User: How does this minibinder sit on its target, a late embryogenesis abundant protein from Flavobacteriales?

Target: MKNLKYIAIGLGSFLGIRYLLSLKRAGEKVVIKVSGQRDQITAQGISIRIHYNIQNPTRATIKMTPPLIKLSSGGQLLASSTMQEVEIPSSVKDAKGRIIMNAFAETGNITTKILVPWLSVVAISPQLLTRLQSNDPADKVKIDIETFTQLFTMAGDYPYQEKTSVSL

Starting design: ESLMELFKKYQKELQKFDEAIQRYKKKAKEEGSEGAKKIFQEAAEQNEKLAKQYRKYLKEVRRVASQ

The two are predicted to dock like this:
């Protein structure tokens, strides 16, 4: 029948196009969206609340180590994660604690808190100490948030780093 | 709050860095992936750097508080 021949050709071309598009998308990388804000000021330091949304925009399942967070200002280290693993809601972990991100999945908003001790701040400058305690918008401080993880994909395993800046 | 009470609170925070250092070192030893091992080693090294800075300033706080 003529119609079956044309249906088969049309389906084959459609599947071929979808396959080629998936190869293009397999080159896409995980996206880690990060924001941060002041949480609490105490005698010991300033607590910073960090929000993550981790997105796998690819058609392939990936695995990743729990993210490592580093905070700095002007290239000087302020704080690093104190071993609180990022809990990713609705995610499945393998036996090694690697986070499994299914195709096109995202975590939604994940929150963590990092204490920046005043002793670490003063080591950079006394002016930074004053600015971080101020509510004046002119005194806001640029803080760099770096996020590190190891990705495990069908195309290979590789390190991932995301850097973003927030004004606090 | 006295300087000695603040020093005690900072000492507790230093303990958290020490625990994090040991935890990341353990994770690095258990990790078979060289890339993931490097991530955990870097995490431990960053916490060691912060702990060293912290100990230096705790020594100065103690010196001032004893005057």

Expert: It uses two helices. The first touches target Ala43, Gln44 and Met83, the connecting loop reaches target Arg98, and the second crosses target Leu68, Leu77 and Leu119. The structures are predicted, and every binding verdict is computed from them, not measured.

User: Binder Gln53, in the second helix, grazes target Leu77. Does p.Gln53Arg weaken binding?

Expert: No, it strengthens predicted binding and gives us the working design. Arginine hydrogen-bonds to the backbone of target Leu77 and rests against Ala123, probably thanks to its longer reach.

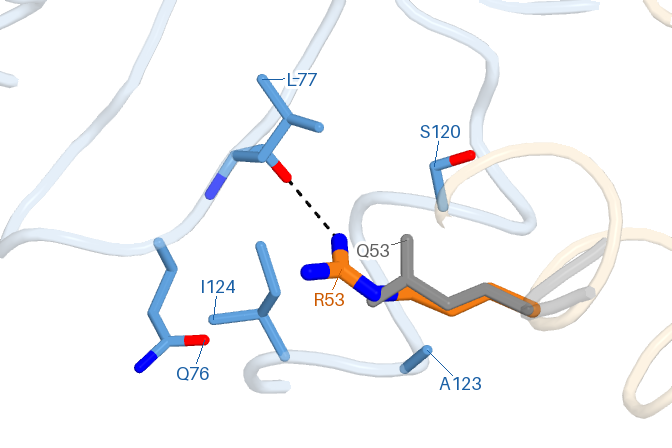
The p.Gln53Arg site, old side chain gray and new orange, with target Leu77, Ser120 and Ala123 in blue. These views use one predicted model apiece and draw its polar contacts as dashes; a bond that most other predictions lack is treated as absent in the text.

User: Next door, binder Tyr54 lies against target Pro117 and Leu119. Does p.Tyr54Leu do anything to binding at all?

Expert: Yes, it greatly weakens predicted binding, so the mutant is dropped. No reliable pose emerges. In this sequence, the interface may depend on the ring's broad surface.

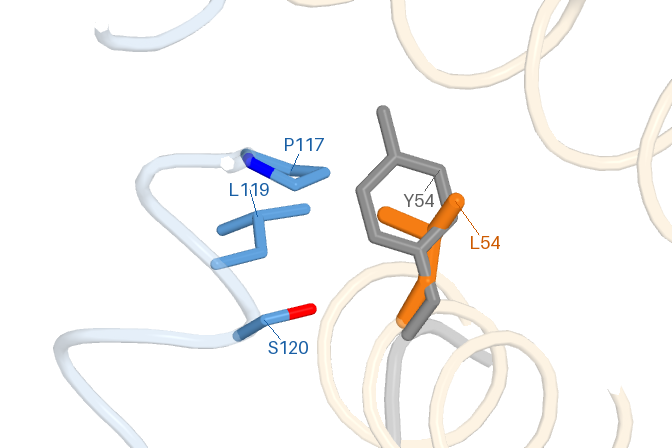
Mutation p.Tyr54Leu overlaid on the earlier pose, beside target Pro117 and Leu119.

User: Binder Gln46 touches target Lys70 and Leu77 and hydrogen-bonds to Ser80. With p.Gln46Asn, does the binder become less sticky?

Expert: No, it is predicted to be much stickier, and the mutation stays. The shorter amide keeps target Leu77 and the Ser80 bond but leaves Lys70. That may make room for binder Glu42, which now forms a salt bridge with that lysine and touches target Leu68.

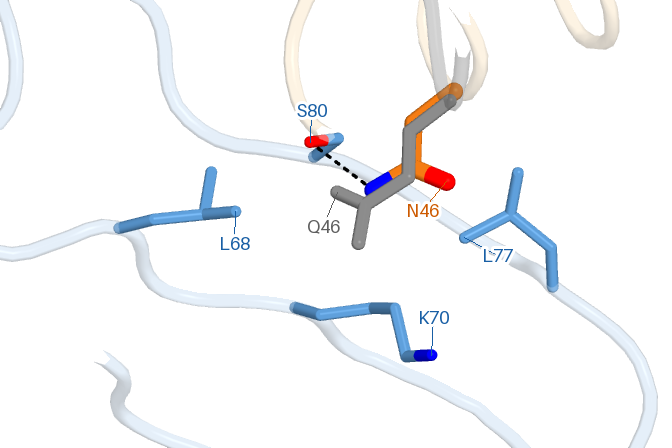
Mutation p.Gln46Asn among target Lys70, Leu77 and Ser80.

User: Binder Lys27 touches target Met83, and binder Tyr54 still covers target Pro117 and Leu119. Would p.Lys27Leu/p.Tyr54Leu be an upgrade?

Expert: Yes, a predicted upgrade, and both join the working design. The leucines keep those contacts, and binder Tyr10 gains a hydrogen bond to the backbone of target Gln44. Leucine plausibly suits the greasy methionine. Binder Leu54 fared badly before, so its effect seems to depend on Leu27, Asn46 or both.

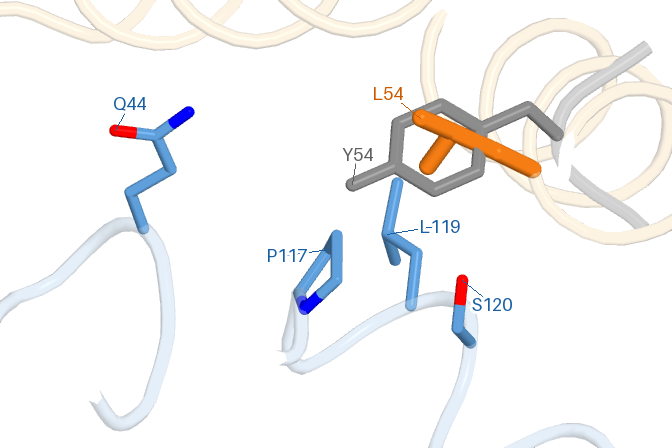
Mutation p.Tyr54Leu near target Gln44, Pro117 and Leu119.

User: Binder Lys9 hydrogen-bonds through its backbone to target Gln44, while binder Tyr57 touches target Leu119, Val122 and Ala123. Does p.Lys9His/p.Tyr57Phe weaken binding?

Expert: Yes, in the prediction it does, so neither stays. Histidine still bonds to target Gln44, but phenylalanine keeps only Leu119, and binder Lys16 loses its salt bridge to target Glu85. Either mutation could be responsible.

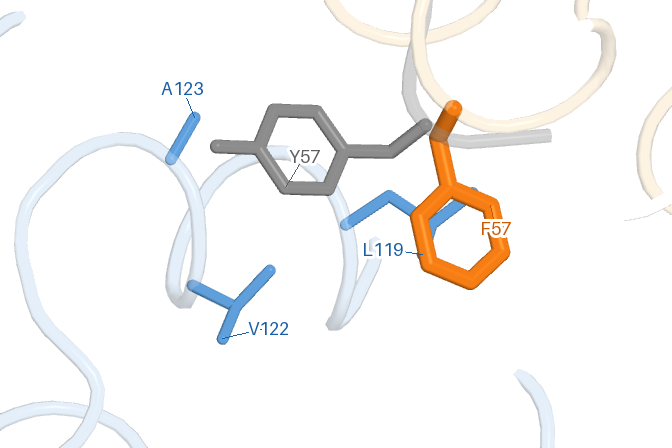
Mutation p.Tyr57Phe with target Leu119, Val122 and Ala123.

User: Binder Ala20 touches target Thr82, binder Leu50 covers target Leu77, Ala79 and Ser80, and binder Arg53 bonds to the target backbone. Does p.Ala20Phe/p.Leu50Glu/p.Arg53Thr affect binding at all?

Expert: Yes, predicted binding falls sharply, and the mutant is discarded. With no trustworthy pose, I can only suspect crowding by phenylalanine, a charge on a nonpolar patch, or threonine's short reach.

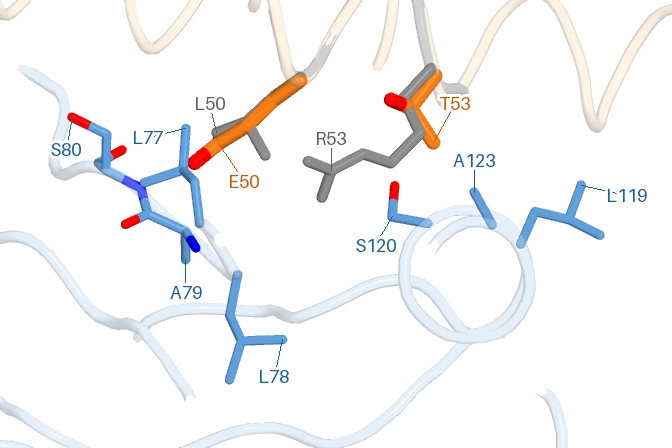
Mutations p.Leu50Glu/p.Arg53Thr overlaid on the earlier pose, near target Leu77, Ala79 and Ala123.

User: Binder Ala43 meets target Leu68, and binder Asn46 bonds to target Ser80. With p.Ala43Glu/p.Asn46Ser, is the binder less sticky?

Expert: Yes, far less sticky by prediction, so the working design stands. The mutant's placement is uncertain. Glutamate may fit poorly against leucine, and serine may be too short to keep the hydrogen bond.

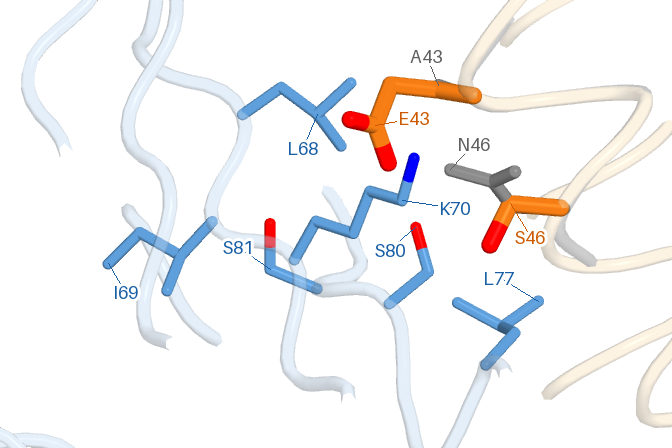
Mutations p.Ala43Glu/p.Asn46Ser overlaid on the earlier pose, near target Leu68 and Ser80.

User: Binder Tyr10 and Arg53 bond to the target backbone at Gln44 and Leu77, and binder Ala36 touches target Gln150. Suppose someone swaps in p.Tyr10Phe/p.Ala36Ser/p.Arg53Gln. Is that an upgrade?

Expert: No, a large predicted downgrade, and none is kept. Phenylalanine retains only target Leu119, while serine and glutamine merely brush the surface. Losing both backbone bonds is a likely cause, though the three effects cannot be separated.

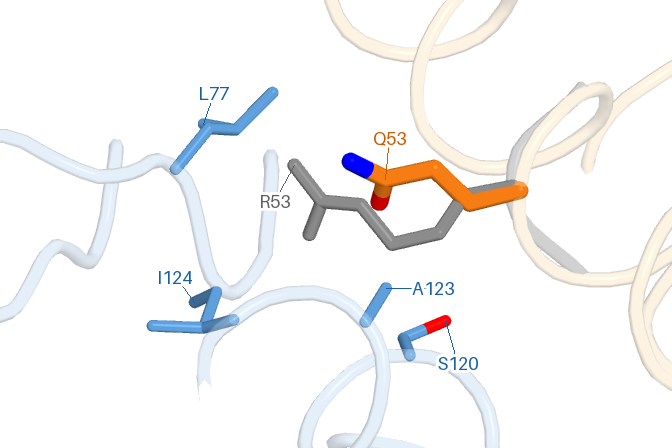
Mutation p.Arg53Gln with target Leu77, Ala123 and Ile124.

User: Binder Ile39 nestles among target Leu68, Phe148, Thr149 and Gln150. Does p.Ile39Phe weaken binding?

Expert: Yes, severely in the prediction, so isoleucine stays. No dependable pose results. The rigid ring may be too bulky for this spot on the target's strands.

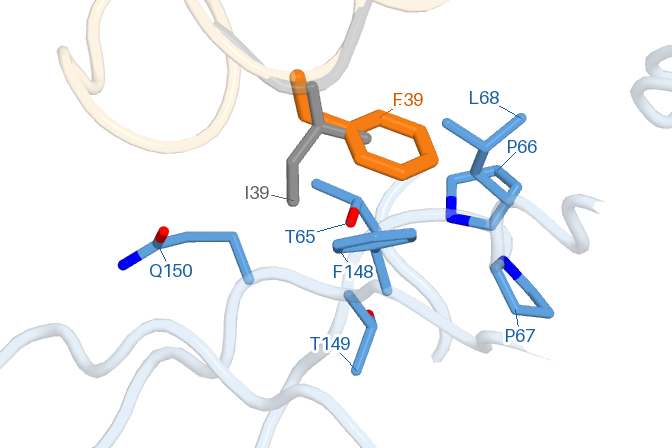
Mutation p.Ile39Phe overlaid on the earlier pose, near target Leu68 and Phe148.

User: Against that same patch, does p.Ile39Lys do anything to binding?

Expert: Yes, it greatly weakens modelled binding and is also dropped. The pose is again unresolved, but burying a charge beside leucine and phenylalanine is probably costly.

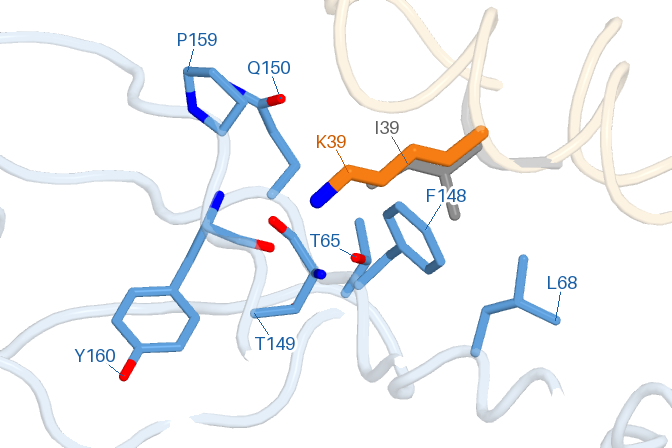
Mutation p.Ile39Lys overlaid on the earlier pose, near target Leu68, Phe148 and Gln150.

User: One turn earlier, binder Ala36 rests on target Gln150. Does p.Ala36Tyr make the binder less sticky?

Expert: Yes, it is expected to be much less sticky, so alanine remains. The binder finds no convincing placement, perhaps because the helix lies too close to the target to admit a ring.

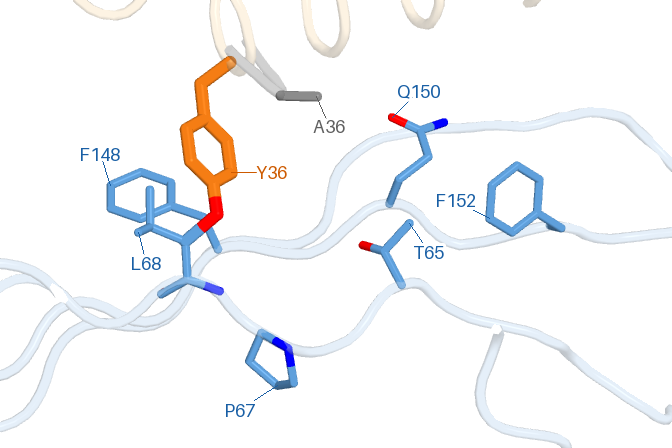
Mutation p.Ala36Tyr with target Thr65, Gln150 and Phe152.

User: In the binder's loop, Glu31 forms a salt bridge with target Arg98. Would p.Glu31Leu be an upgrade?

Expert: No, a steep computed downgrade, and it is set aside. Leucine touches target Lys96 and Arg98 but cannot pair with their charges, which likely explains the loss. Binder Glu42 also loses contact with target Leu68.

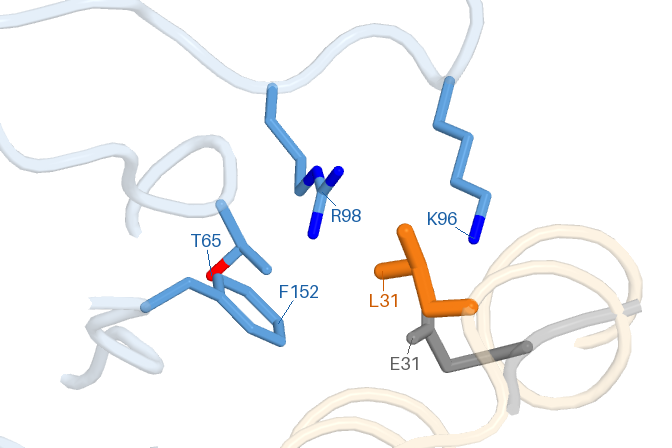
Mutation p.Glu31Leu beside target Lys96 and Arg98.

User: Binder Ala43 touches target Leu68, binder Asn47 skims target Ser80, Ser81 and Thr82, and binder Ser66 has no lasting contact. Does p.Ala43Gly/p.Asn47Glu/p.Ser66Ala weaken binding?

Expert: Yes, predicted binding drops, and the working design is unchanged. Glycine hardly reaches target Leu68, glutamate only skims the serines, and the new alanine stays uninvolved. Binder Lys16 and Ala20 also lose target Thr82. Glycine may cost packing and helix stability, but its effect is not isolated.

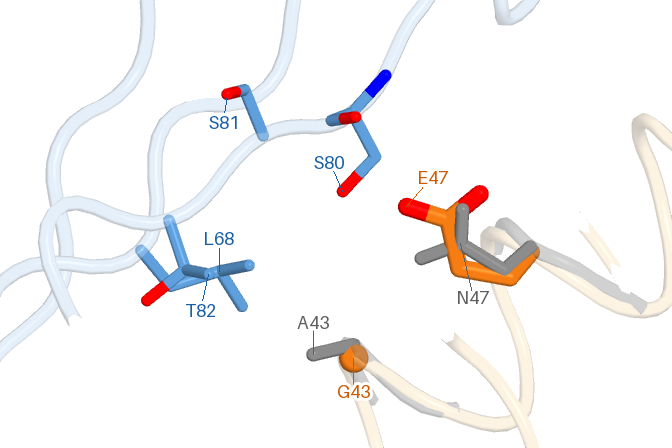
Mutations p.Ala43Gly/p.Asn47Glu with target Leu68, Ser80 and Ser81.

User: Binder Tyr10, Ile39 and Leu50 sit on patches around target Gln44, Phe148 and Leu77, respectively. With p.Tyr10Met/p.Ile39Met/p.Leu50Met, does the binder become less sticky?

Expert: Yes, far less sticky as modelled, so none carries forward. The pose shifts: binder Met10 lacks the backbone bond, Met39 loses target Gln150, and binder Met50 moves toward target Leu78 and Pro117. Nonpolar character alone apparently cannot replace the original shapes and hydroxyl.

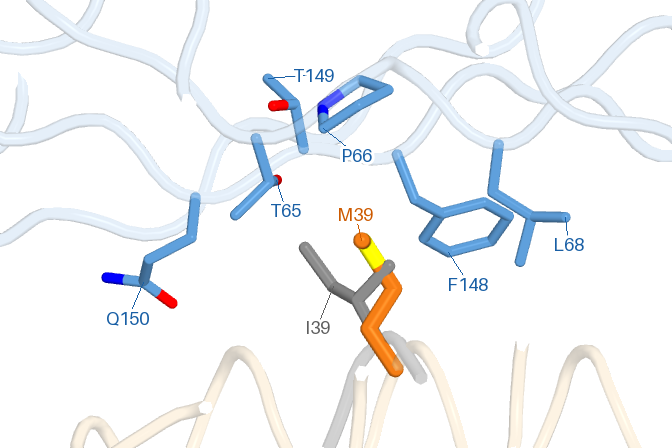
Mutation p.Ile39Met among target Leu68, Phe148 and Gln150.

User: Binder Glu13 grazes target Gln44, Leu115 and Pro117. Binder Glu42 touches target Leu68 and pairs with Lys70, and binder Tyr57 covers target Leu119, Val122 and Ala123. Would p.Glu13Gln/p.Glu42Met/p.Tyr57Ala be an upgrade?

Expert: Yes, a predicted upgrade, and all three enter the working design. Methionine gives up the salt bridge but lies against target Leu68 and Phe148. Glutamine remains peripheral, and alanine keeps only target Leu119. The added nonpolar packing may outweigh the losses, though no single mutation can take the credit.

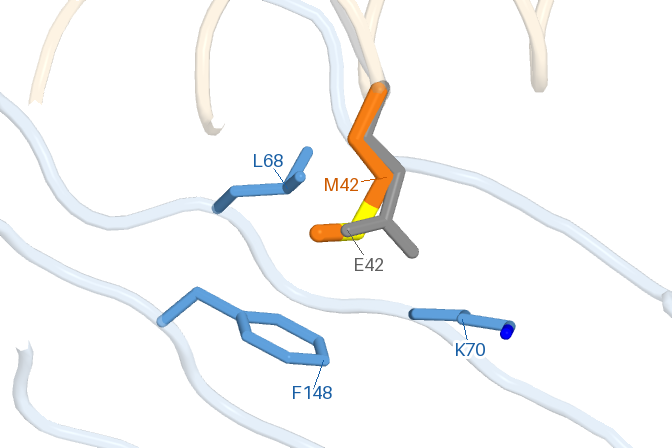
Mutation p.Glu42Met with target Leu68, Lys70 and Phe148.

User: Binder Lys9 leans on target Gln44 and bonds to it through its own backbone. Does p.Lys9Arg weaken binding?

Expert: No, predicted binding looks unaffected, and lysine stays. Arginine makes the same contacts, plausibly because it is similarly long and the bond needs no particular side chain.

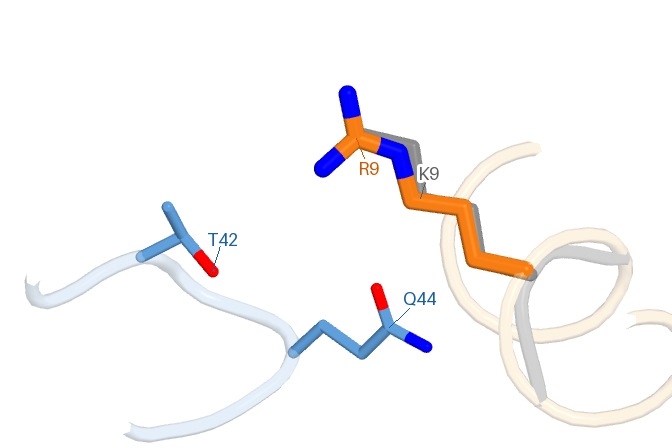
Mutation p.Lys9Arg beside target Thr42 and Gln44.

User: Which design comes out best, and what does this target want?

Expert: The best carries p.Glu13Gln/p.Lys27Leu/p.Glu42Met/p.Gln46Asn/p.Gln53Arg/p.Tyr54Leu/p.Tyr57Ala. It has a confidently modelled interface and is predicted to bind far better than the starting design.

Final design: ESLMELFKKYQKQLQKFDEAIQRYKKLAKEEGSEGAKKIFQMAAENNEKLAKRLRKALKEVRRVASQ

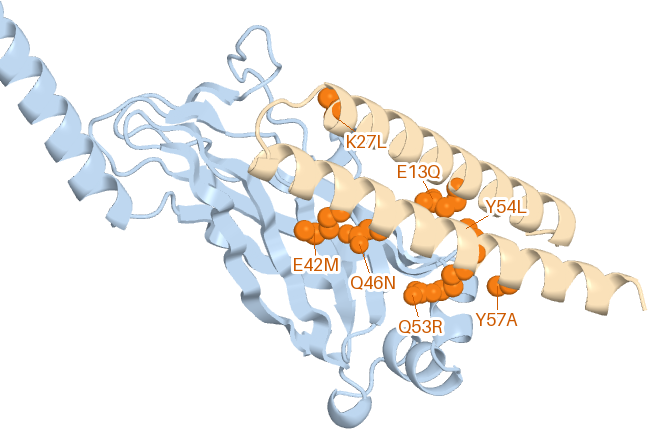
The final complex, target pale blue and binder pale orange, with changed side chains as orange spheres.

The predictions favor closely fitted nonpolar side chains along the target's strands: small alanines at binder positions 36 and 43, isoleucine at 39 and leucine at 50. Binder Met42 extends that surface, while Leu27 and Leu54 cover target Met83 and Leu119. Among polar contacts, they favor binder Tyr10 and Arg53 bonding to the target backbone, binder Asn46 at target Ser80, and binder Glu31 opposite target Arg98. Single mutations support the choices at binder positions 31, 36, 39, 46 and 53, whereas the rest are inferred from combinations.

Binder position 9 accepts lysine or arginine, and 57 need not always carry a ring. The predictions argue against rings at 36 or 39, charges in the nonpolar center, losing the loop's salt bridge, and assuming that a mutation behaves alike in every sequence.